Side-chain replacements in a minibinder modelled against CheY

The surface covered by the binder comprised one helix of the target and the loops beside it, a patch with both charged and nonpolar side chains. The target was the chemotaxis response regulator CheY from Paracoccaceae, and the binder was a helical miniprotein of 93 residues. Nothing was measured in the laboratory: all structures were computed, and each effect was judged from the predicted interface.

Target sequence: MPEDDRASDSVAFAAALTPSPDRPLRILVADDDEINRAIVTHIILERSDIQLTLVEDGRRALELAQTQRFDLLIFDLNMPHINGDRLIRHLRASQSLNSTSPMILFTAAVDASGILSGNRASALVDIVLPKPIRAASFLDAVGRLTGR

Starting binder sequence: MSEEELSKKQEEAEKYLRKVFKKKDEFDEEKNYKFFVKLGNLKEKQKKEIRKFVKQMKKYIKEAKNDEELYKTVKFAAIAFIKRLLRKFAKEN

Folding the sequences together gives this model.
């Protein structure tokens, strides 16, 4: 006698554990480094499941993060107007839409001397990645933080 | 500037950058800066943008030279960016 009922139940249980069909993954990236923004765009070119919002300064990033929920926020440490350190602290301390959203901090090797300020921001983010951004590290970080 | 002239300058910039990337250890910041400044009729603010671009390109080439896939990505990104920058300058002038 086949185990159709048991197999049916197993399939139904497995289907319930399978993620729902995904909507586009909404990622905000704020970085005033023009080549790094182009690198990020290039890395995700084949990821049609990602909706990327790129901005070049912290003021614009703050405006967006206060009005939209993102699945992942990525900030460069040094940006004009509002640097990444201040932006991250503001978003984490507020009742914003993104106060618990996953965050990545981009750092430059030259910015290692600013680690005291970056250390406080790095304690508030989930992953820190050095620039120039490598595809494998970036996509791995996205996968770990978003399940995609 | 006409669309034809812009496209020609963008292709000239791309050809130049492909040569720069072939010579991994021969990056000359000042020579490259002067090339892009000469390519366009740039205002002082635009020359500063070119200087920033050239400095970042120098940094990324140095950091990527031993990583073939990253090096190709940096090359693609630099070419795409300079083409966009030239279009921006054409609109500003």
């Amino acid at each position: 006698m086949p185990e159709d009922d048991r197999a049916s139940d197993s399939v139904a249980f497995a289907a319930a554990l399978t993620p729902s069909p995904d909507r586009p993954l909404r990622i905000l990236v704020a970085d005033d480094d023009e080549i790094n923004r182009a690198i990020v765009t290039h890395i995700i070119l084949e990821r049609s499941d990602i909706q990327l919002t790129l901005v070049e300064d912290g003021r614009r990033a703050l405006e967006l993060a206060q009005t939209q929920r993102f699945d992942l926020l990525i900030f460069d440490l040094n940006m004009p107007h509002i640097n990444g350190d201040r932006l991250i602290r503001h978003l984490r301390a507020s009742q914003s839409l993104n106060s618990t959203s996953p965050m990545i901090l981009f750092t430059a090797a030259v910015d290692a001397s600013g680690i005291l300020s970056g250390n406080r921001a790095s304690a508030l983010v989930d992953i820190v990645l050095p620039k120039p951004i490598r595809a494998a590290s970036f996509l791995d970080a996205v996968g770990r933080l978003t399940g995609r | 500037m006409s669309e034809e002239e812009l496209s020609k300058k963008q292709e000239e910039a791309e050809k130049y950058l492909r040569k720069v990337f072939k010579k991994k250890d021969e990056f000359d910041e000042e020579k490259n800066y002067k090339f892009f400044v000469k390519l366009g009729n740039l205002k002082e603010k635009q020359k500063k943008e070119i200087r920033k671009f050239v400095k970042q390109m120098k940094k990324y080439i140095k950091e990527a030279k031993n990583d073939e896939e990253l090096y190709k990505t940096v090359k693609f990104a630099a070419i795409a960016f300079i083409k966009r920058l030239l279009r921006k300058f054409a609109k500003e002038n």

Each variant was made from, and compared with, the best design up to that point, called the parent. All replacements were in the binder. The starting design had no reliably modelled position on the target.

The combined L70W and F81N change, both in helix 4, was predicted to hurt binding. It enlarged one nonpolar side chain and exchanged an aromatic ring for a small polar amide. Neither variant nor parent was placed with confidence, so contacts could not explain the result.

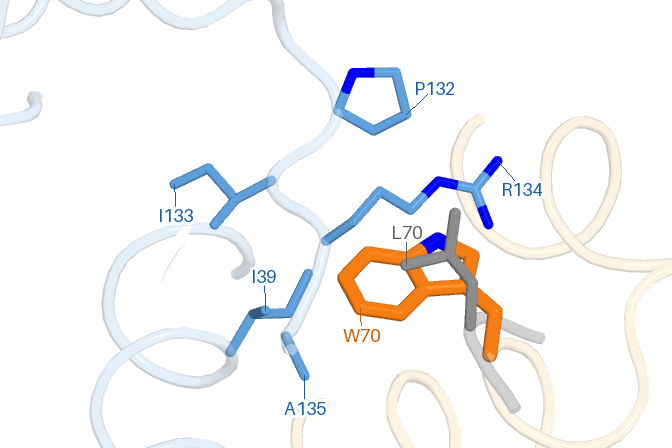
L70W near target I39, P132 and R134, with the old side chain in gray, the new one in orange and target residues in blue. Only one of the repeated predictions is pictured each time, with dashes for its possible hydrogen bonds; the text counts only contacts that most of the models share.

The Y60V variant, altered in helix 3, had weaker predicted binding than the parent. Valine is much shorter than tyrosine and has no hydroxyl, but the binding mode remained uncertain and no lost contact could be identified.

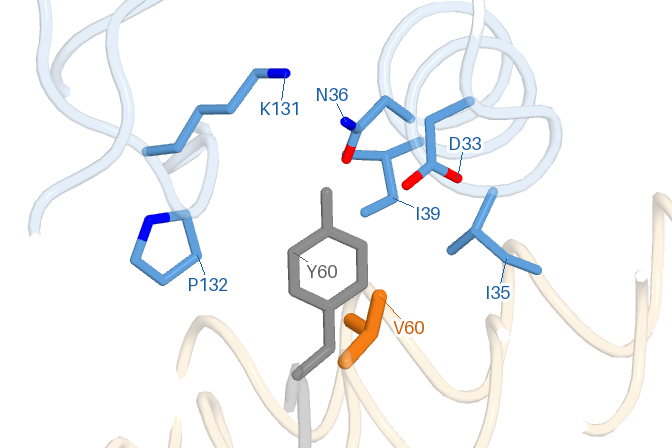
Y60V with target D33, I35 and P132.

When the binder took on L70P, its modelled engagement with the target was impaired. Proline lacks a backbone amide hydrogen and may have disturbed helix 4, although there was again no dependable complex to inspect.

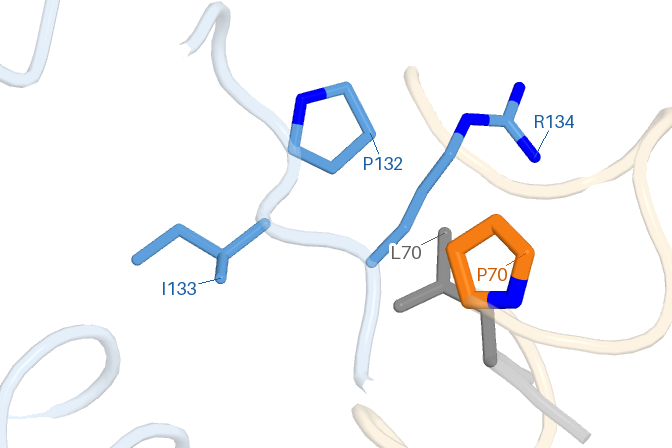
L70P with target P132, I133 and R134.

The A77I change, also in helix 4, was computed to hurt binding. It put a bulky, branched side chain in place of a methyl group. With the placement still unresolved, the cause was unclear, and the starting design remained the parent.

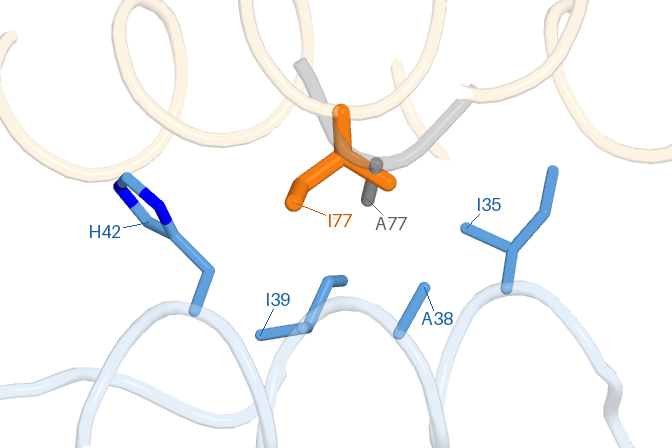
A77I with target I35, A38, I39 and H42.

For the F81Y variant, predicted binding was stronger than that of the parent. The binder now had a defined position, with Y81 of helix 4 resting against target E34 and I35. Tyrosine keeps the ring of phenylalanine and adds a hydroxyl, which plausibly suited a site where an acidic and a nonpolar residue meet, though no hydrogen bond from it was seen at this stage. F81Y was carried forward.

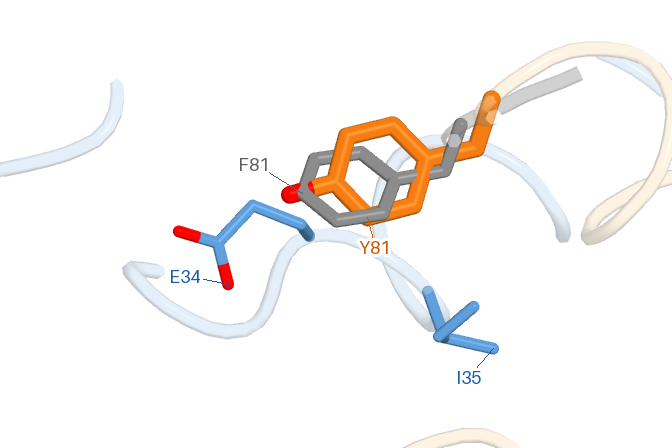
F81Y with target E34 and I35.

With F53L and Y60H together in helix 3, engagement was predicted to be greatly enhanced. F53 had only grazed target I35, whereas L53 packed against it. H60 kept the tyrosine's hydrogen bond to target D33 and its contacts with D33 and I35, but no longer reached P132. Elsewhere, binder Q56 met target D33, binder Y81 shifted from target I35 to A38, and binder E63 left target P132. Binder R84 also ceased to lie close to the like-charged target R37. The smaller side chains may have let helix 3 settle better around I35, but their separate contributions were unknown. Both were carried forward.

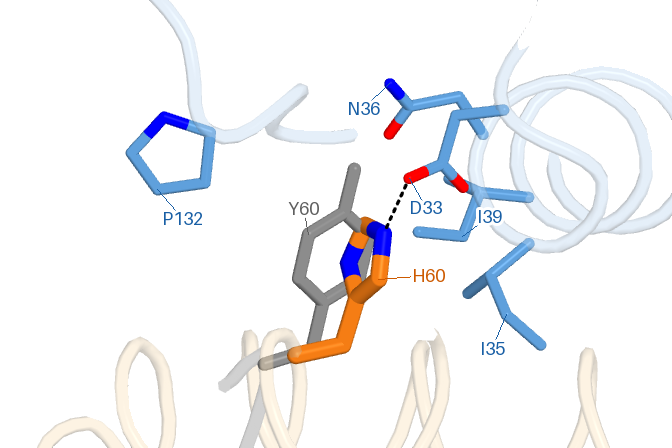
Y60H with target D33, I35 and P132.

The V74I and A77S change in helix 4 was predicted to hurt binding. V74 had lightly brushed target I39, and I74 made only marginal contact with I35 and I39. S77 lay against target A38 and I39 as alanine had, while binder T73 lost target I39 and binder F76 lost target H42. A hydroxyl may have been ill suited to this nonpolar spot, or the larger residue at 74 may have displaced the helix. The parent was kept.

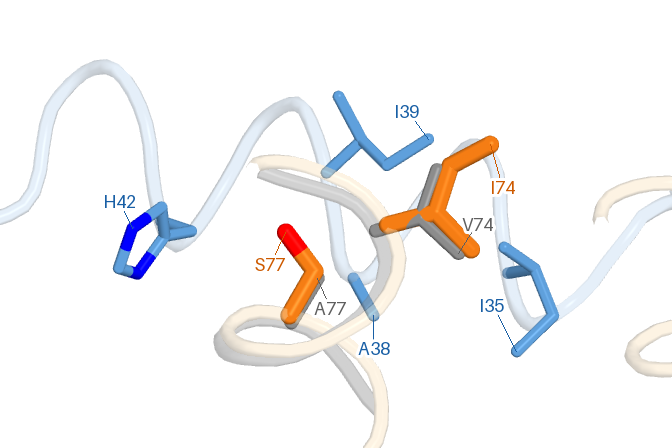
A77S and V74I with target I35, A38, I39 and H42.

The variant carrying L70I and F76L had computed binding about equal to the parent's. I70 preserved the leucine's contacts with target P132 and R134, and L76 replaced phenylalanine against target H42. Similar nonpolar side chains apparently served at both positions, and the parent was unchanged.

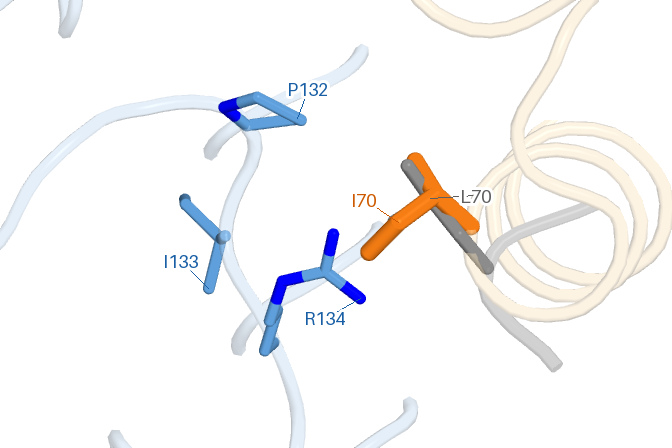
L70I with target P132, I133 and R134.

Once the binder took on L70E and F76R, its predicted engagement was severely impaired. E70 still touched target P132 but exchanged packing against R134 for a salt bridge, while R76 remained against target H42. A carboxylate is costly to strip of water, and the new ion pair may not have repaid the loss of leucine beside the proline ring. The arginine could also have contributed. Neither was kept.

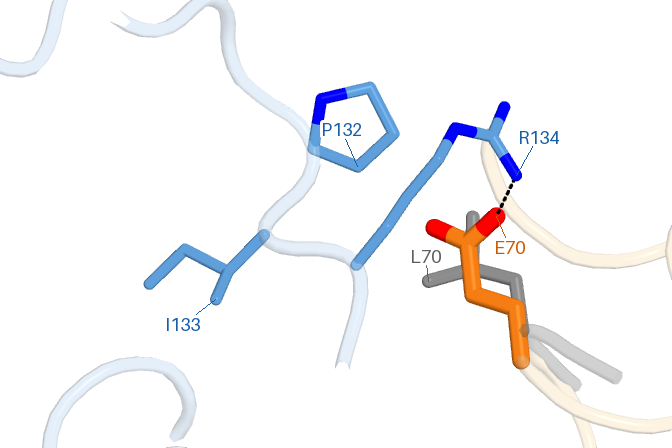
L70E with target P132, I133 and R134.

The F76K and A77V change was roughly neutral for predicted binding. K76 stayed against target H42, and V77 added H42 to the alanine's contacts with A38 and I39. Binder L70, however, lost target R134, and binder Y81 lost target A38, so gains and losses may have cancelled. Position 76 evidently could hold a positive charge, which made charge there a less likely explanation for the preceding result. The parent was retained.

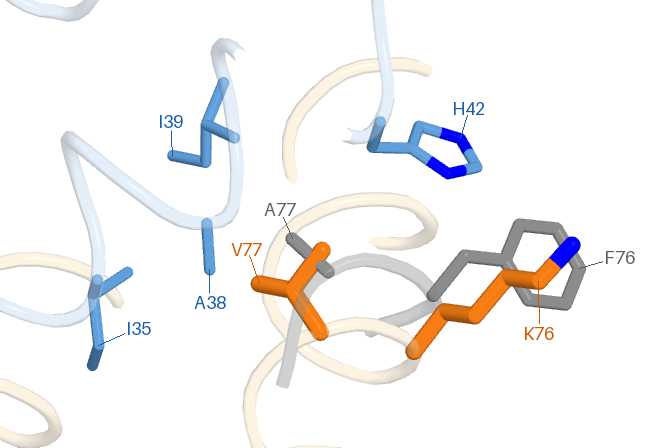
A77V and F76K with target I35, A38, I39 and H42.

For the variant with M57L and A64T in helix 3, modelled binding was stronger than the parent's. L57 made only slight contact with target I35, less than methionine had, but T64 reached target P132, where alanine had made no consistent contact. Binder E69 also gained a salt bridge with target R134, and binder Y81 a hydrogen bond to target E34. Threonine's extra bulk may have helped secure the proline loop, though neither replacement was tested alone. This variant became the parent.

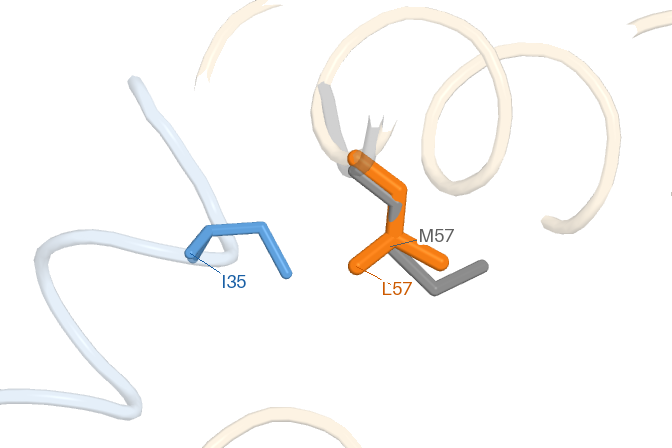
M57L with target I35.

With Q56A in helix 3 and L70D in helix 4, engagement was expected to be severely impaired. Q56 had lain against target D33 and E34 and hydrogen-bonded to the E34 backbone, whereas A56, with no polar group, touched I35 instead. D70 stayed against target R134 and formed a salt bridge with it, but lost P132. The salt bridge from binder E69 and the hydrogen bond from binder Y81 also disappeared. D70 may simply have displaced E69 as the arginine's partner while giving up nonpolar contact. The loss could not be apportioned, and the parent stood.

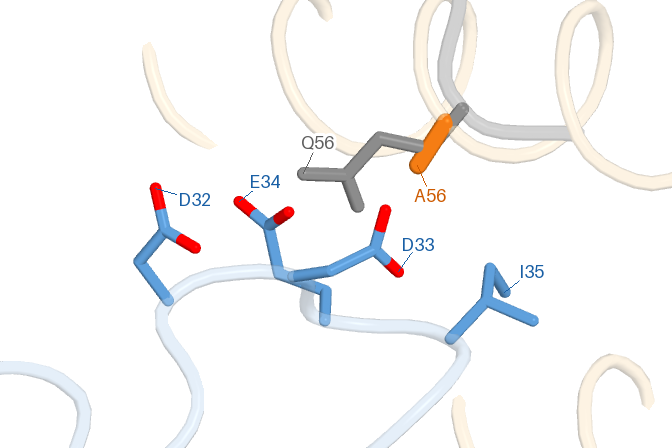
Q56A with target D32, D33, E34 and I35.

The L70A and A77G change was predicted to hurt binding greatly. A70 kept target P132 but lost R134, and G77 was left with only faint contact with target A38 and I39. Both replacements removed nonpolar surface, and glycine also tends to destabilize helices, so helix 4 probably lost support at both sites. The pair was discarded.

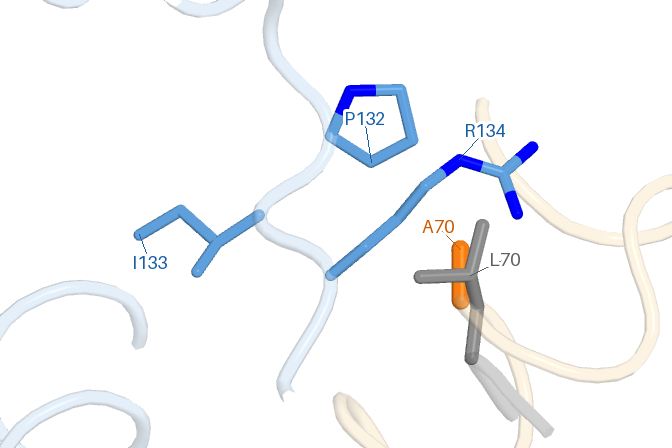
L70A with target P132, I133 and R134.

The variant combining K59R in helix 3 with R84F in helix 4 was roughly on par with the parent in predicted binding. R59 maintained the lysine's salt bridge with target D33, consistent with either basic residue serving there. R84 had only skimmed target T41, and F84 found no stable partner. The salt bridge from binder K52 and the hydrogen bond from binder Y81, both to target E34, were lost without evident cost. The parent was kept.

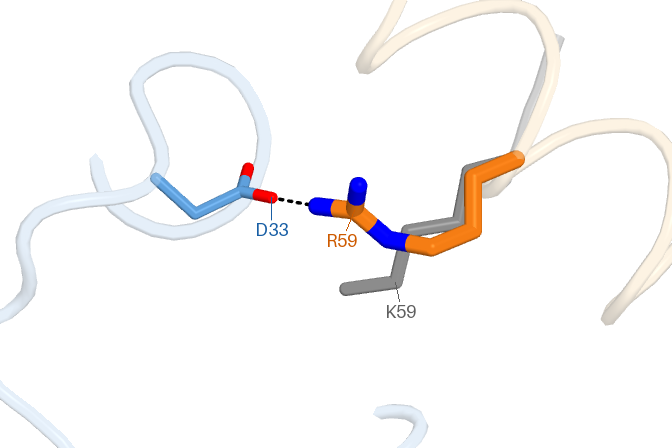
K59R with target D33.

When the binder took on R84F alone, its computed engagement was essentially preserved. The marginal contact with target T41 and the hydrogen bond from binder Y81 to target E34 again disappeared. Position 84 thus seemed peripheral and that hydrogen bond dispensable, and the replacement was not adopted.

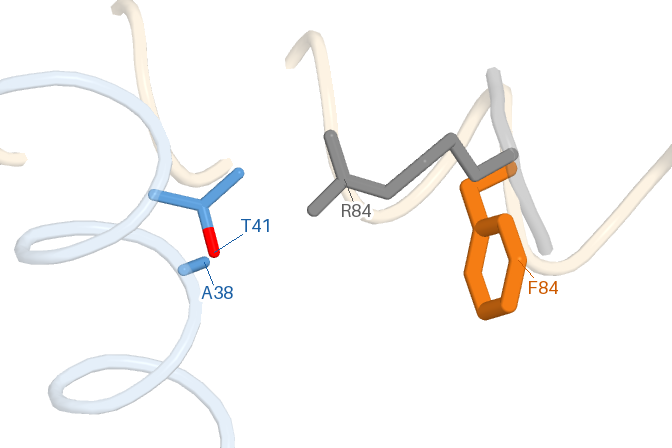
R84F with target A38 and T41.

The best design overall carried F53L, M57L, Y60H, A64T and F81Y. Its interface was modelled with confidence, and its predicted binding was far stronger than that of the starting design.

Final binder sequence: MSEEELSKKQEEAEKYLRKVFKKKDEFDEEKNYKFFVKLGNLKEKQKKEIRKLVKQLKKHIKETKNDEELYKTVKFAAIAYIKRLLRKFAKEN

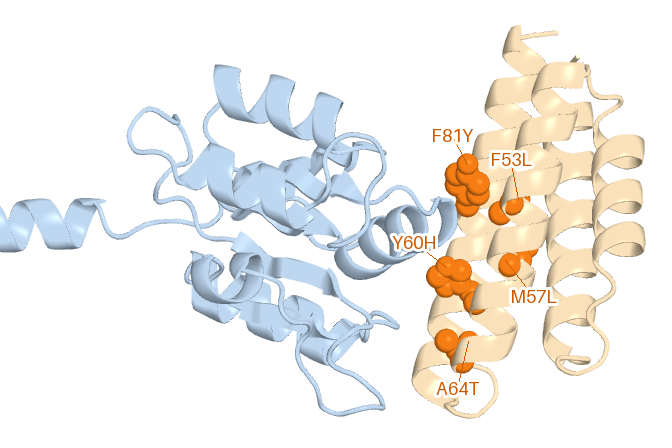
The final complex, with the target in pale blue, the binder in pale orange and side chains that differ from the start as orange spheres.

Taken together, the predictions favored nonpolar cover of target I35, A38, I39 and P132, bordered by polar partners for D33, E34 and R134. In binder helix 3, this meant leucine at 53 against I35, histidine at 60 hydrogen-bonded to D33, glutamine at 56 for the E34 backbone and threonine at 64 against P132. Basic residues at 52 and 59 paired with E34 and D33, although the first pairing appeared expendable. In helix 4, the favored residues were leucine or isoleucine at 70 against P132 and R134, alanine or valine at 77 against A38 and I39, and tyrosine at 81 beside E34. Binder T73 added cover of I39, while position 76, facing H42, accepted phenylalanine, leucine or lysine. The charge of target R134 was met by binder D67 and E69, leaving position 70 nonpolar.

The predictions disfavored acidic residues or alanine at binder position 70, glycine or serine at 77, and alanine at 56, although each was seen only alongside another replacement. Valine at 60, proline at 70 and isoleucine at 77, as well as tryptophan at 70 paired with asparagine at 81, were also unfavorable, but were tried only before the binder had a defined position. A new salt bridge from position 70 did not rescue predicted binding in either variant that gave up the leucine for it.